Side-chain replacements in a nanobody designed against YjbR

The target is the YjbR protein from Bacillota, or possibly one domain of it: MMQTREEVIAYCLKYKDVYEDHPFKRSEMTVIRHRKGRKVFAWIFYREDHLWINVKCSPDARDFFRRAYSAVVPAYHLNKEHWNSIIIFDGTIPAEEIKNMIEESYELTKG

The starting nanobody, numbered sequentially along its chain, is: EVQLVESGGGVVQPGGSLRLSCVASRIPDDFDVIAWYRQTPGNQRDWLATIFNEGDTVYADSVKGRFTVSRDNAKNTVYLQMNSLRPEDTALYYCRDEEGDYWGQGTLVTVSS

Co-folded model of the target and the binder:
């Protein structure tokens, strides 16, 4: 299941050579970084009473997912050419699709 | 390799102002989330402020109202405007790319009479 902050973090931490970080002292922002190179591949935060996940994406995947799901929008805080936000609305996006988008982000941000 | 370069540090009297710059020496993939930190000898780096891709900002309470962060994406540059400076603002100031965890070398700010 990919509905809660804890479920999303636990899924991301199953990837090879990654770790959880909290870059802002006053923020509930969680980031998941590659241990090698320390790039972020998932930004996990609450906004407007919903869980949001920012993931890096290829141009084709970016456009496809934005058209396919109303809960996938241009990324909050990040370059909207390269990042999407996934908004968790009580299972409106299948868990496998969320996992697929996270996996692409992991691969695109590797060292 | 990505490098961040801070500049604009110097010596200023209390109540004075300085403007710091953070420039990427190569255009990075990830110049979206830039933060300013400062460090005094023997202490950890303290977070001061963050600016996001859209230009929205978040500040630490200690500098809110005195420091302003801005960005010029065409120049790959982020600025820290520091006003009403106090002796306790004396520190080495760093910028950091939060996306890729890159740091600059720092620029020294000294506030003394």
């Amino acid at each position: 299941m990919m509905q809660t902050r804890e479920e999303v973090i636990a899924y991301c931490l199953k990837y090879k050579d990654v770790y959880e970080d909290h870059p802002f002292k006053r923020s509930e922002m969680t980031v998941i970084r590659h241990r090698k190179g320390r790039k972020v591949f998932a930004w996990i935060f609450y906004r407007e009473d919903h869980l949001w996940i920012n993931v890096k994406c290829s141009p084709d995947a970016r456009d496809f997912f934005r058209r396919a799901y109303s809960a996938v929008v241009p990324a909050y805080h990040l370059n909207k050419e390269h990042w999407n936000s996934i908004i968790i609305f009580d299972g409106t996006i299948p868990a496998e699709e969320i996992k697929n988008m996270i996996e692409e982000s992991y691969e695109l941000t590797k060292g | 390799e990505v490098q961040l370069v801070e500049s604009g540090g110097g010596v200023v009297q209390p109540g004075g102002s300085l403007r710091l710059s953070c420039v990427a020496s190569r255009i990075p993939d990830d110049f979206d989330v830039i933060a300013w930190y400062r460090q005094t000898p023997g202490n950890q780096r303290d977070w001061l402020a963050t600016i996001f891709n859209e230009g929205d900002t978040v500040y630490a309470d200690s500098v809110k109202g005195r420091f302003t962060v801005s960005r010029d994406n065409a120049k790959n540059t982020v600025y820290l405007q520091m006003n009403s400076l106090r002796p306790e603002d004396t520190a080495l100031y760093y910028c950091r790319d939060e996306e890729g965890d890159y740091w600059g070398q720092g620029t020294l700010v000294t506030v003394s009479s």

All structures and binding outcomes here come from computation, not from experiment.

The first trial, N53M in the nanobody's CDR2, leaves predicted binding about the same. Asn53 forms a backbone-to-backbone hydrogen bond with target His77 and rests against Leu78. Methionine preserves both interactions, the first of which needs no particular side chain, and also reaches target Asn79 without evident benefit. Asparagine stays.

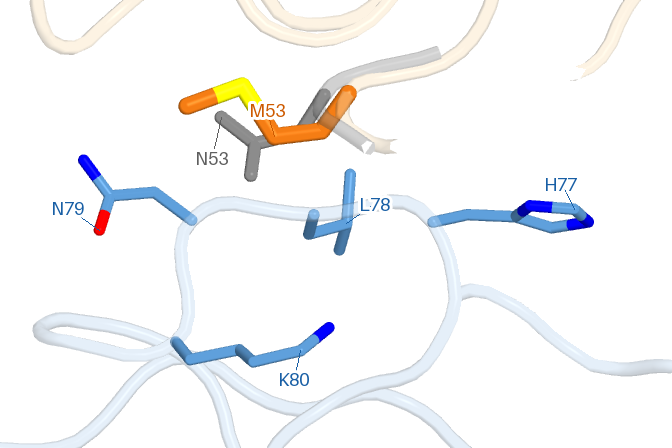
N53M beside target His77, Leu78 and Asn79, with the old side chain in gray, the new one in orange and target residues in blue. Only one of the repeated predictions is pictured each time, with dashes for its possible hydrogen bonds; some don't hold up in repeat predictions, and the text doesn't count them.

With D30Y in CDR1, predicted binding is stronger. Asp30 makes a salt bridge with target Lys56, whereas tyrosine lies against target Lys39 and hydrogen-bonds to it. A lysine offers a hydrocarbon stem as well as a charged tip, which may suit a ring bearing a hydroxyl. Elsewhere, binder Glu54 gains contact with target Tyr76, while binder Asp56 loses a hydrogen bond to His77. Tyr30 is carried forward.

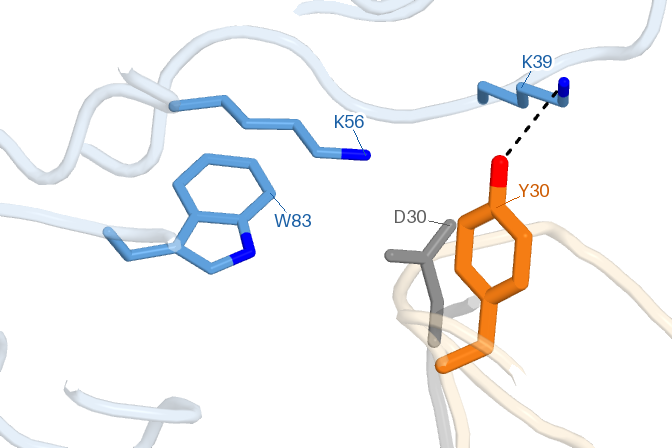
D30Y with target Lys39 and Lys56.

E99L, in CDR3, gives weaker predicted binding than the best design so far. Glu99 touches target Trp43 and Trp83, hydrogen-bonds to the latter, and pairs its backbone with that of Val40. Leucine keeps the backbone bond and meets Val40, Trp43 and Leu78, but lets go of Trp83. The added nonpolar contact apparently cannot make up for this and for a lost salt bridge between binder Glu98 and target Arg33.

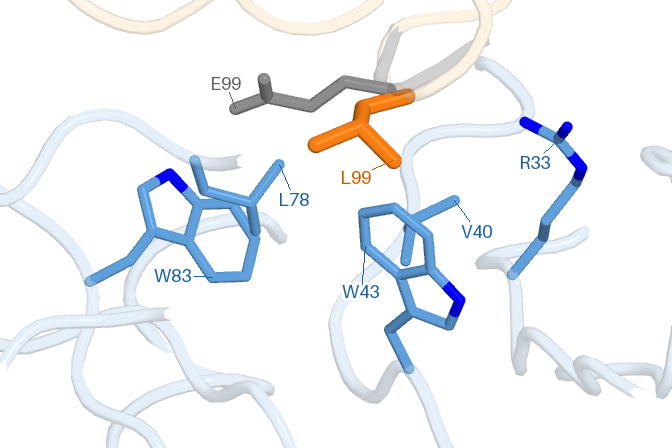
E99L among target Val40, Trp43, Leu78 and Trp83.

Predicted binding is much weaker after D32Y in CDR1. Asp32 sits against target Leu78 and Asn79 and accepts a hydrogen bond from the Asn79 backbone. Tyrosine still hydrogen-bonds to Asn79, but loses the backbone bond and Leu78, and a salt bridge from binder Asp61 to target Arg26 also disappears. The ring may be too bulky to fit this loop as aspartate does.

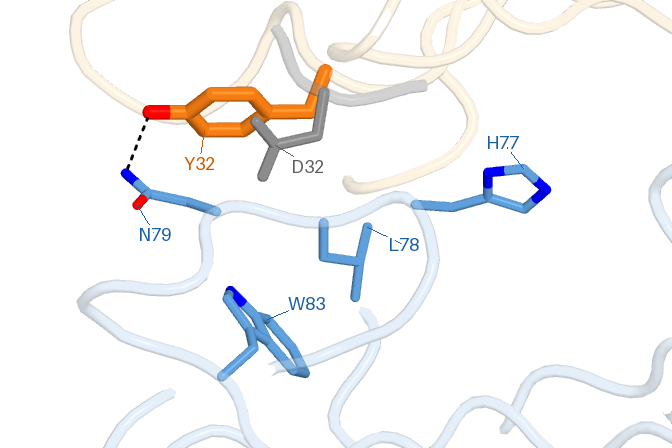
D32Y near target Leu78 and Asn79.

The next trial, E99N, weakens predicted binding. Asparagine retains the backbone bond with target Val40 and hydrogen-bonds to Trp43, but loses Trp83, while binder Glu54 gives up its salt bridge with target Lys80. Since leucine also loses Trp83, glutamate's length and carboxylate may matter more than polarity alone. Glu99 remains.

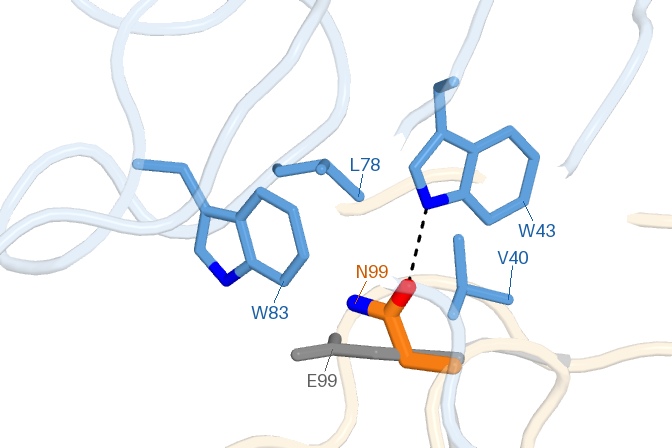
E99N with target Val40, Trp43 and Trp83.

Y30W makes predicted binding weaker. The contact and hydrogen bond between Tyr30 and target Lys39 vanish, and tryptophan finds no lasting partner. Aromatic character is evidently insufficient, and tyrosine's shape or hydroxyl probably accounts for its fit.

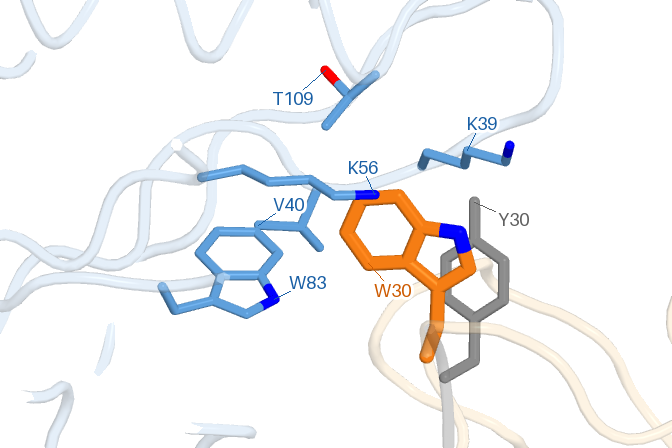
Y30W with target Lys39, Val40 and Lys56.

Shortening an acid in CDR2 with E54D leads to weaker predicted binding. Glu54 touches target Tyr76 and His77, hydrogen-bonds to the His77 backbone and forms a salt bridge with Lys80. Aspartate engages only His77. The charge is unchanged, so the likely difference is the reach supplied by glutamate's extra methylene group.

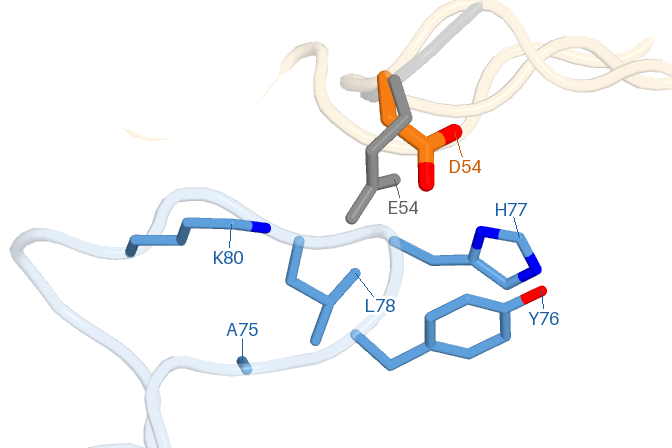
E54D beside target Tyr76, His77 and Lys80.

For D101P in CDR3, predicted binding is weaker. Asp101 forms a salt bridge with target Arg38. Proline touches both Arg33 and Arg38 but cannot pair with either charge, and it restricts the backbone. Binder Gly100 gains a backbone bond with target Lys39 while binder Glu99 loses its bond to Trp83, so both the missing charge and a shifted loop may contribute.

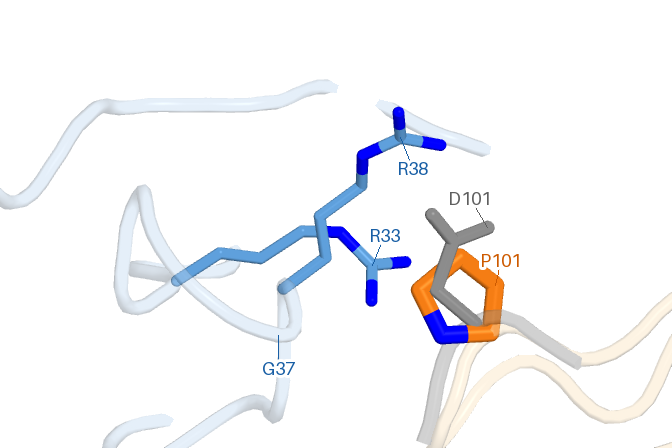
D101P with target Arg33 and Arg38.

N53Y results in much weaker predicted binding. Like methionine earlier, tyrosine keeps the backbone bond with target His77 and touches Leu78 and Asn79, so its own contacts do not explain the drop. However, binder Glu54 loses Tyr76 and its bond to the His77 backbone, and binder Trp47 loses target Phe24. A rigid ring may displace its neighbors where a flexible chain can adapt.

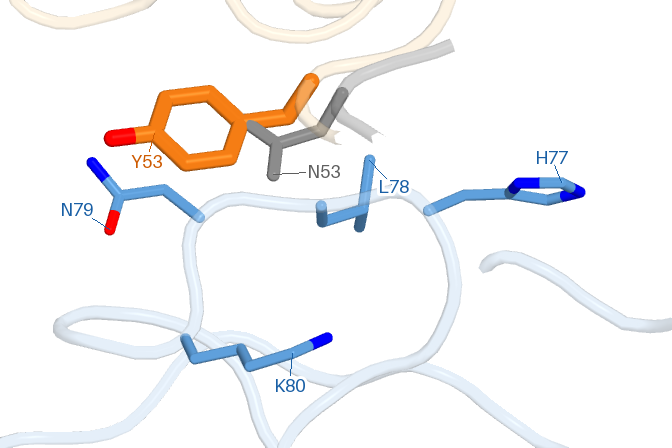
N53Y beside target His77, Leu78 and Asn79.

With E98I in CDR3, predicted binding becomes much stronger. Glu98 touches target Phe24 and engages Arg33 through a salt bridge and a hydrogen bond from its own backbone. Isoleucine gives up the salt bridge, keeps the hydrogen bond and nestles against Pro23, Phe24 and Trp43. These nonpolar rings probably suit a branched hydrocarbon better than a carboxylate, which is costly to strip of water. Binder Arg96 also gains a salt bridge with target Asp21, and binder Asp101 gains contact with Arg33. Ile98 joins Tyr30 in the best design so far.

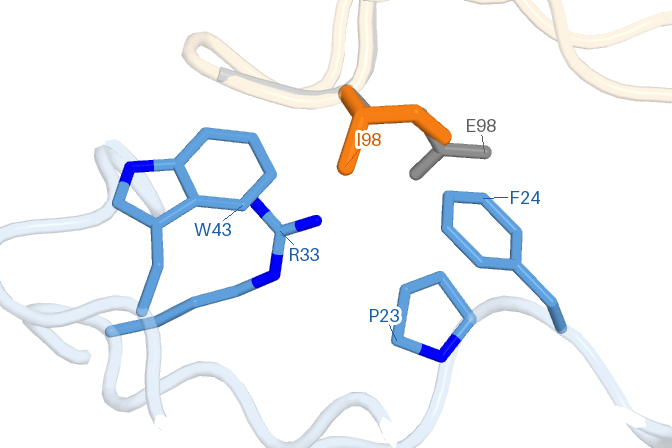
E98I among target Pro23, Phe24, Arg33 and Trp43.

Y59Q, at the end of CDR2, leaves predicted binding essentially unchanged. Tyr59 only grazes target Arg26, and glutamine makes no persistent contact, so there seems little to lose here. Tyrosine is retained.

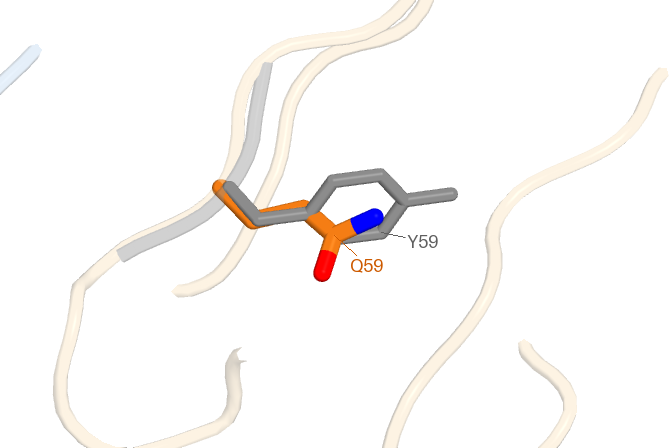
Y59Q, with no target residue near enough to be drawn.

Predicted binding holds roughly steady after T50S in CDR2. Threonine and serine both touch target Phe24, suggesting that threonine's extra methyl group is dispensable. The replacement is not kept.

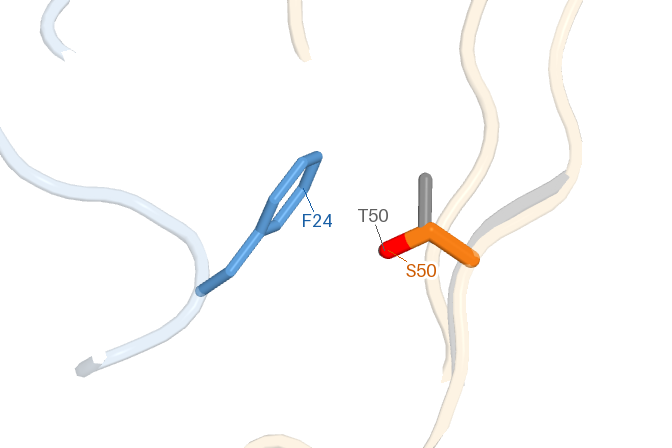
T50S next to target Phe24.

F52Y, also in CDR2, makes little difference to predicted binding. Phe52 contacts target Phe24 and His77, and tyrosine holds both while adding Met29. Binder Glu54 and Asp56 gain hydrogen bonds to target His77 and Tyr76 respectively, but Glu54 loses its salt bridge with Lys80. These changes may offset one another, and phenylalanine stays.

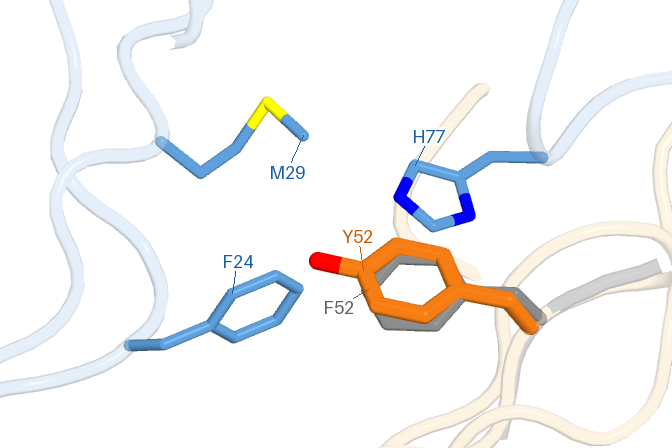
F52Y with target Phe24, Met29 and His77.

Under F52H, predicted binding is weaker. Histidine touches target His77 and hydrogen-bonds to it, but loses Phe24. Its smaller, more polar ring seems unable to span the two target residues, and the new bond does not compensate.

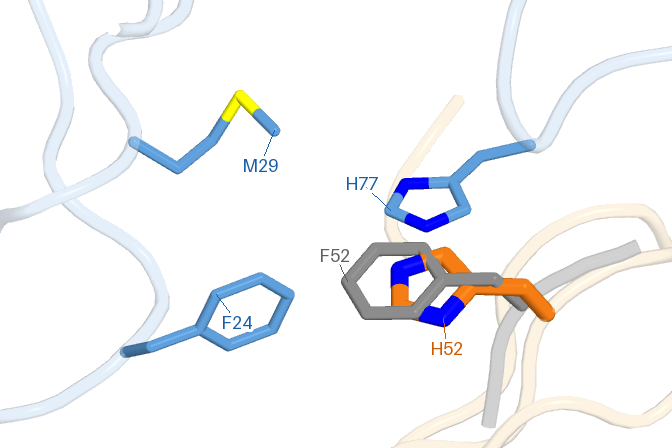
F52H with target Phe24, Met29 and His77.

F52L leaves predicted binding much weaker. Leucine keeps only target His77, and neighboring binder Asn53 loses target Leu78. Both replacements that abandon Phe24 thus fare poorly, suggesting that position 52 needs a broad aromatic face and that hydrophobicity alone is not enough.

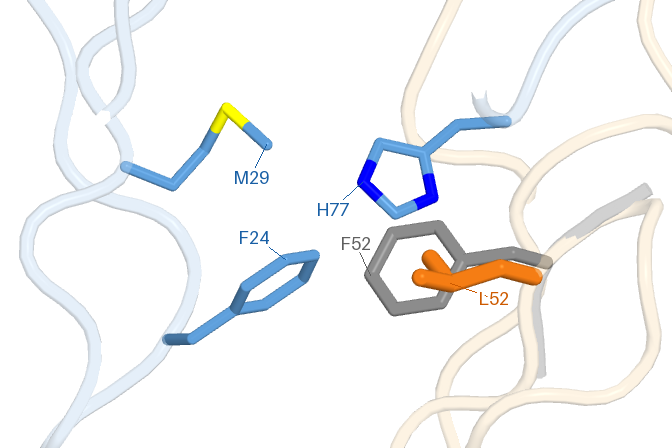
F52L with target Phe24, Met29 and His77.

E54S yields weaker predicted binding. Serine still touches target His77, but loses the bond to its backbone and all contact with Tyr76 and Lys80, although binder Asp56 picks up Tyr76 and His77. As with aspartate, a shorter side chain seems unable to cover this loop. Since F52Y loses the Lys80 salt bridge at no net cost, that pairing may be only part of glutamate's value.

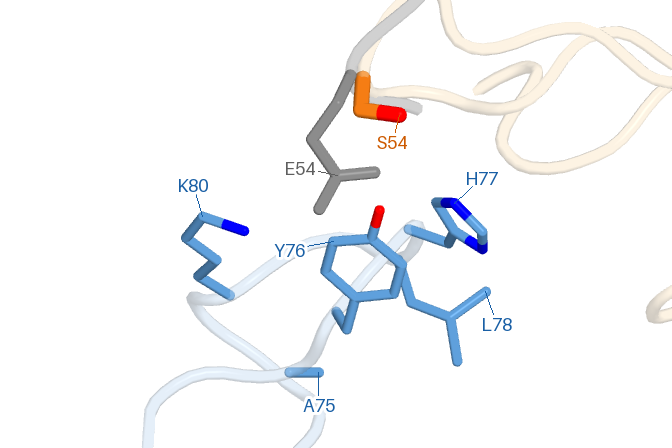
E54S beside target Tyr76, His77 and Lys80.

The best design overall is D30Y+E98I, with a confidently modelled interface and much stronger predicted binding than the starting nanobody. Its sequence is: EVQLVESGGGVVQPGGSLRLSCVASRIPDYFDVIAWYRQTPGNQRDWLATIFNEGDTVYADSVKGRFTVSRDNAKNTVYLQMNSLRPEDTALYYCRDIEGDYWGQGTLVTVSS

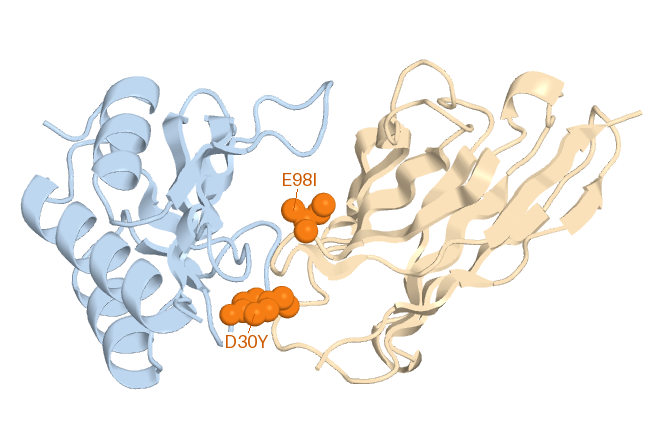
The whole final complex, with the target in pale blue, the binder in pale orange and the replaced side chains, Tyr30 and Ile98, as orange spheres.

The predictions favor a binder that covers the nonpolar patch of target Pro23, Phe24 and Trp43. Isoleucine at binder position 98 brings the largest gain there, and position 52 does best with phenylalanine or tyrosine reaching both Phe24 and His77. Binder Val33, Trp47 and Thr50 complete the cover, with serine an acceptable alternative at 50. Position 30 favors tyrosine against target Lys39, although their hydrogen bond is absent from the final model.

Around this patch, the predictions favor keeping the binder's acids: compact Asp32 at the backbone of target Asn79, long Glu54 across Tyr76, His77 and Lys80, and Asp101 paired with Arg38. Glu99, beside target Trp43 and backbone-bonded to Val40, outperforms leucine and asparagine, though the final model no longer shows its bond to Trp83. The changes to avoid are tyrosine at 32 or 53, tryptophan at 30, histidine or leucine at 52, shorter side chains at 54 and proline at 101. Two salt bridges are given up on the way to stronger predicted binding, so each charge is best judged by how well its whole side chain fits the surroundings.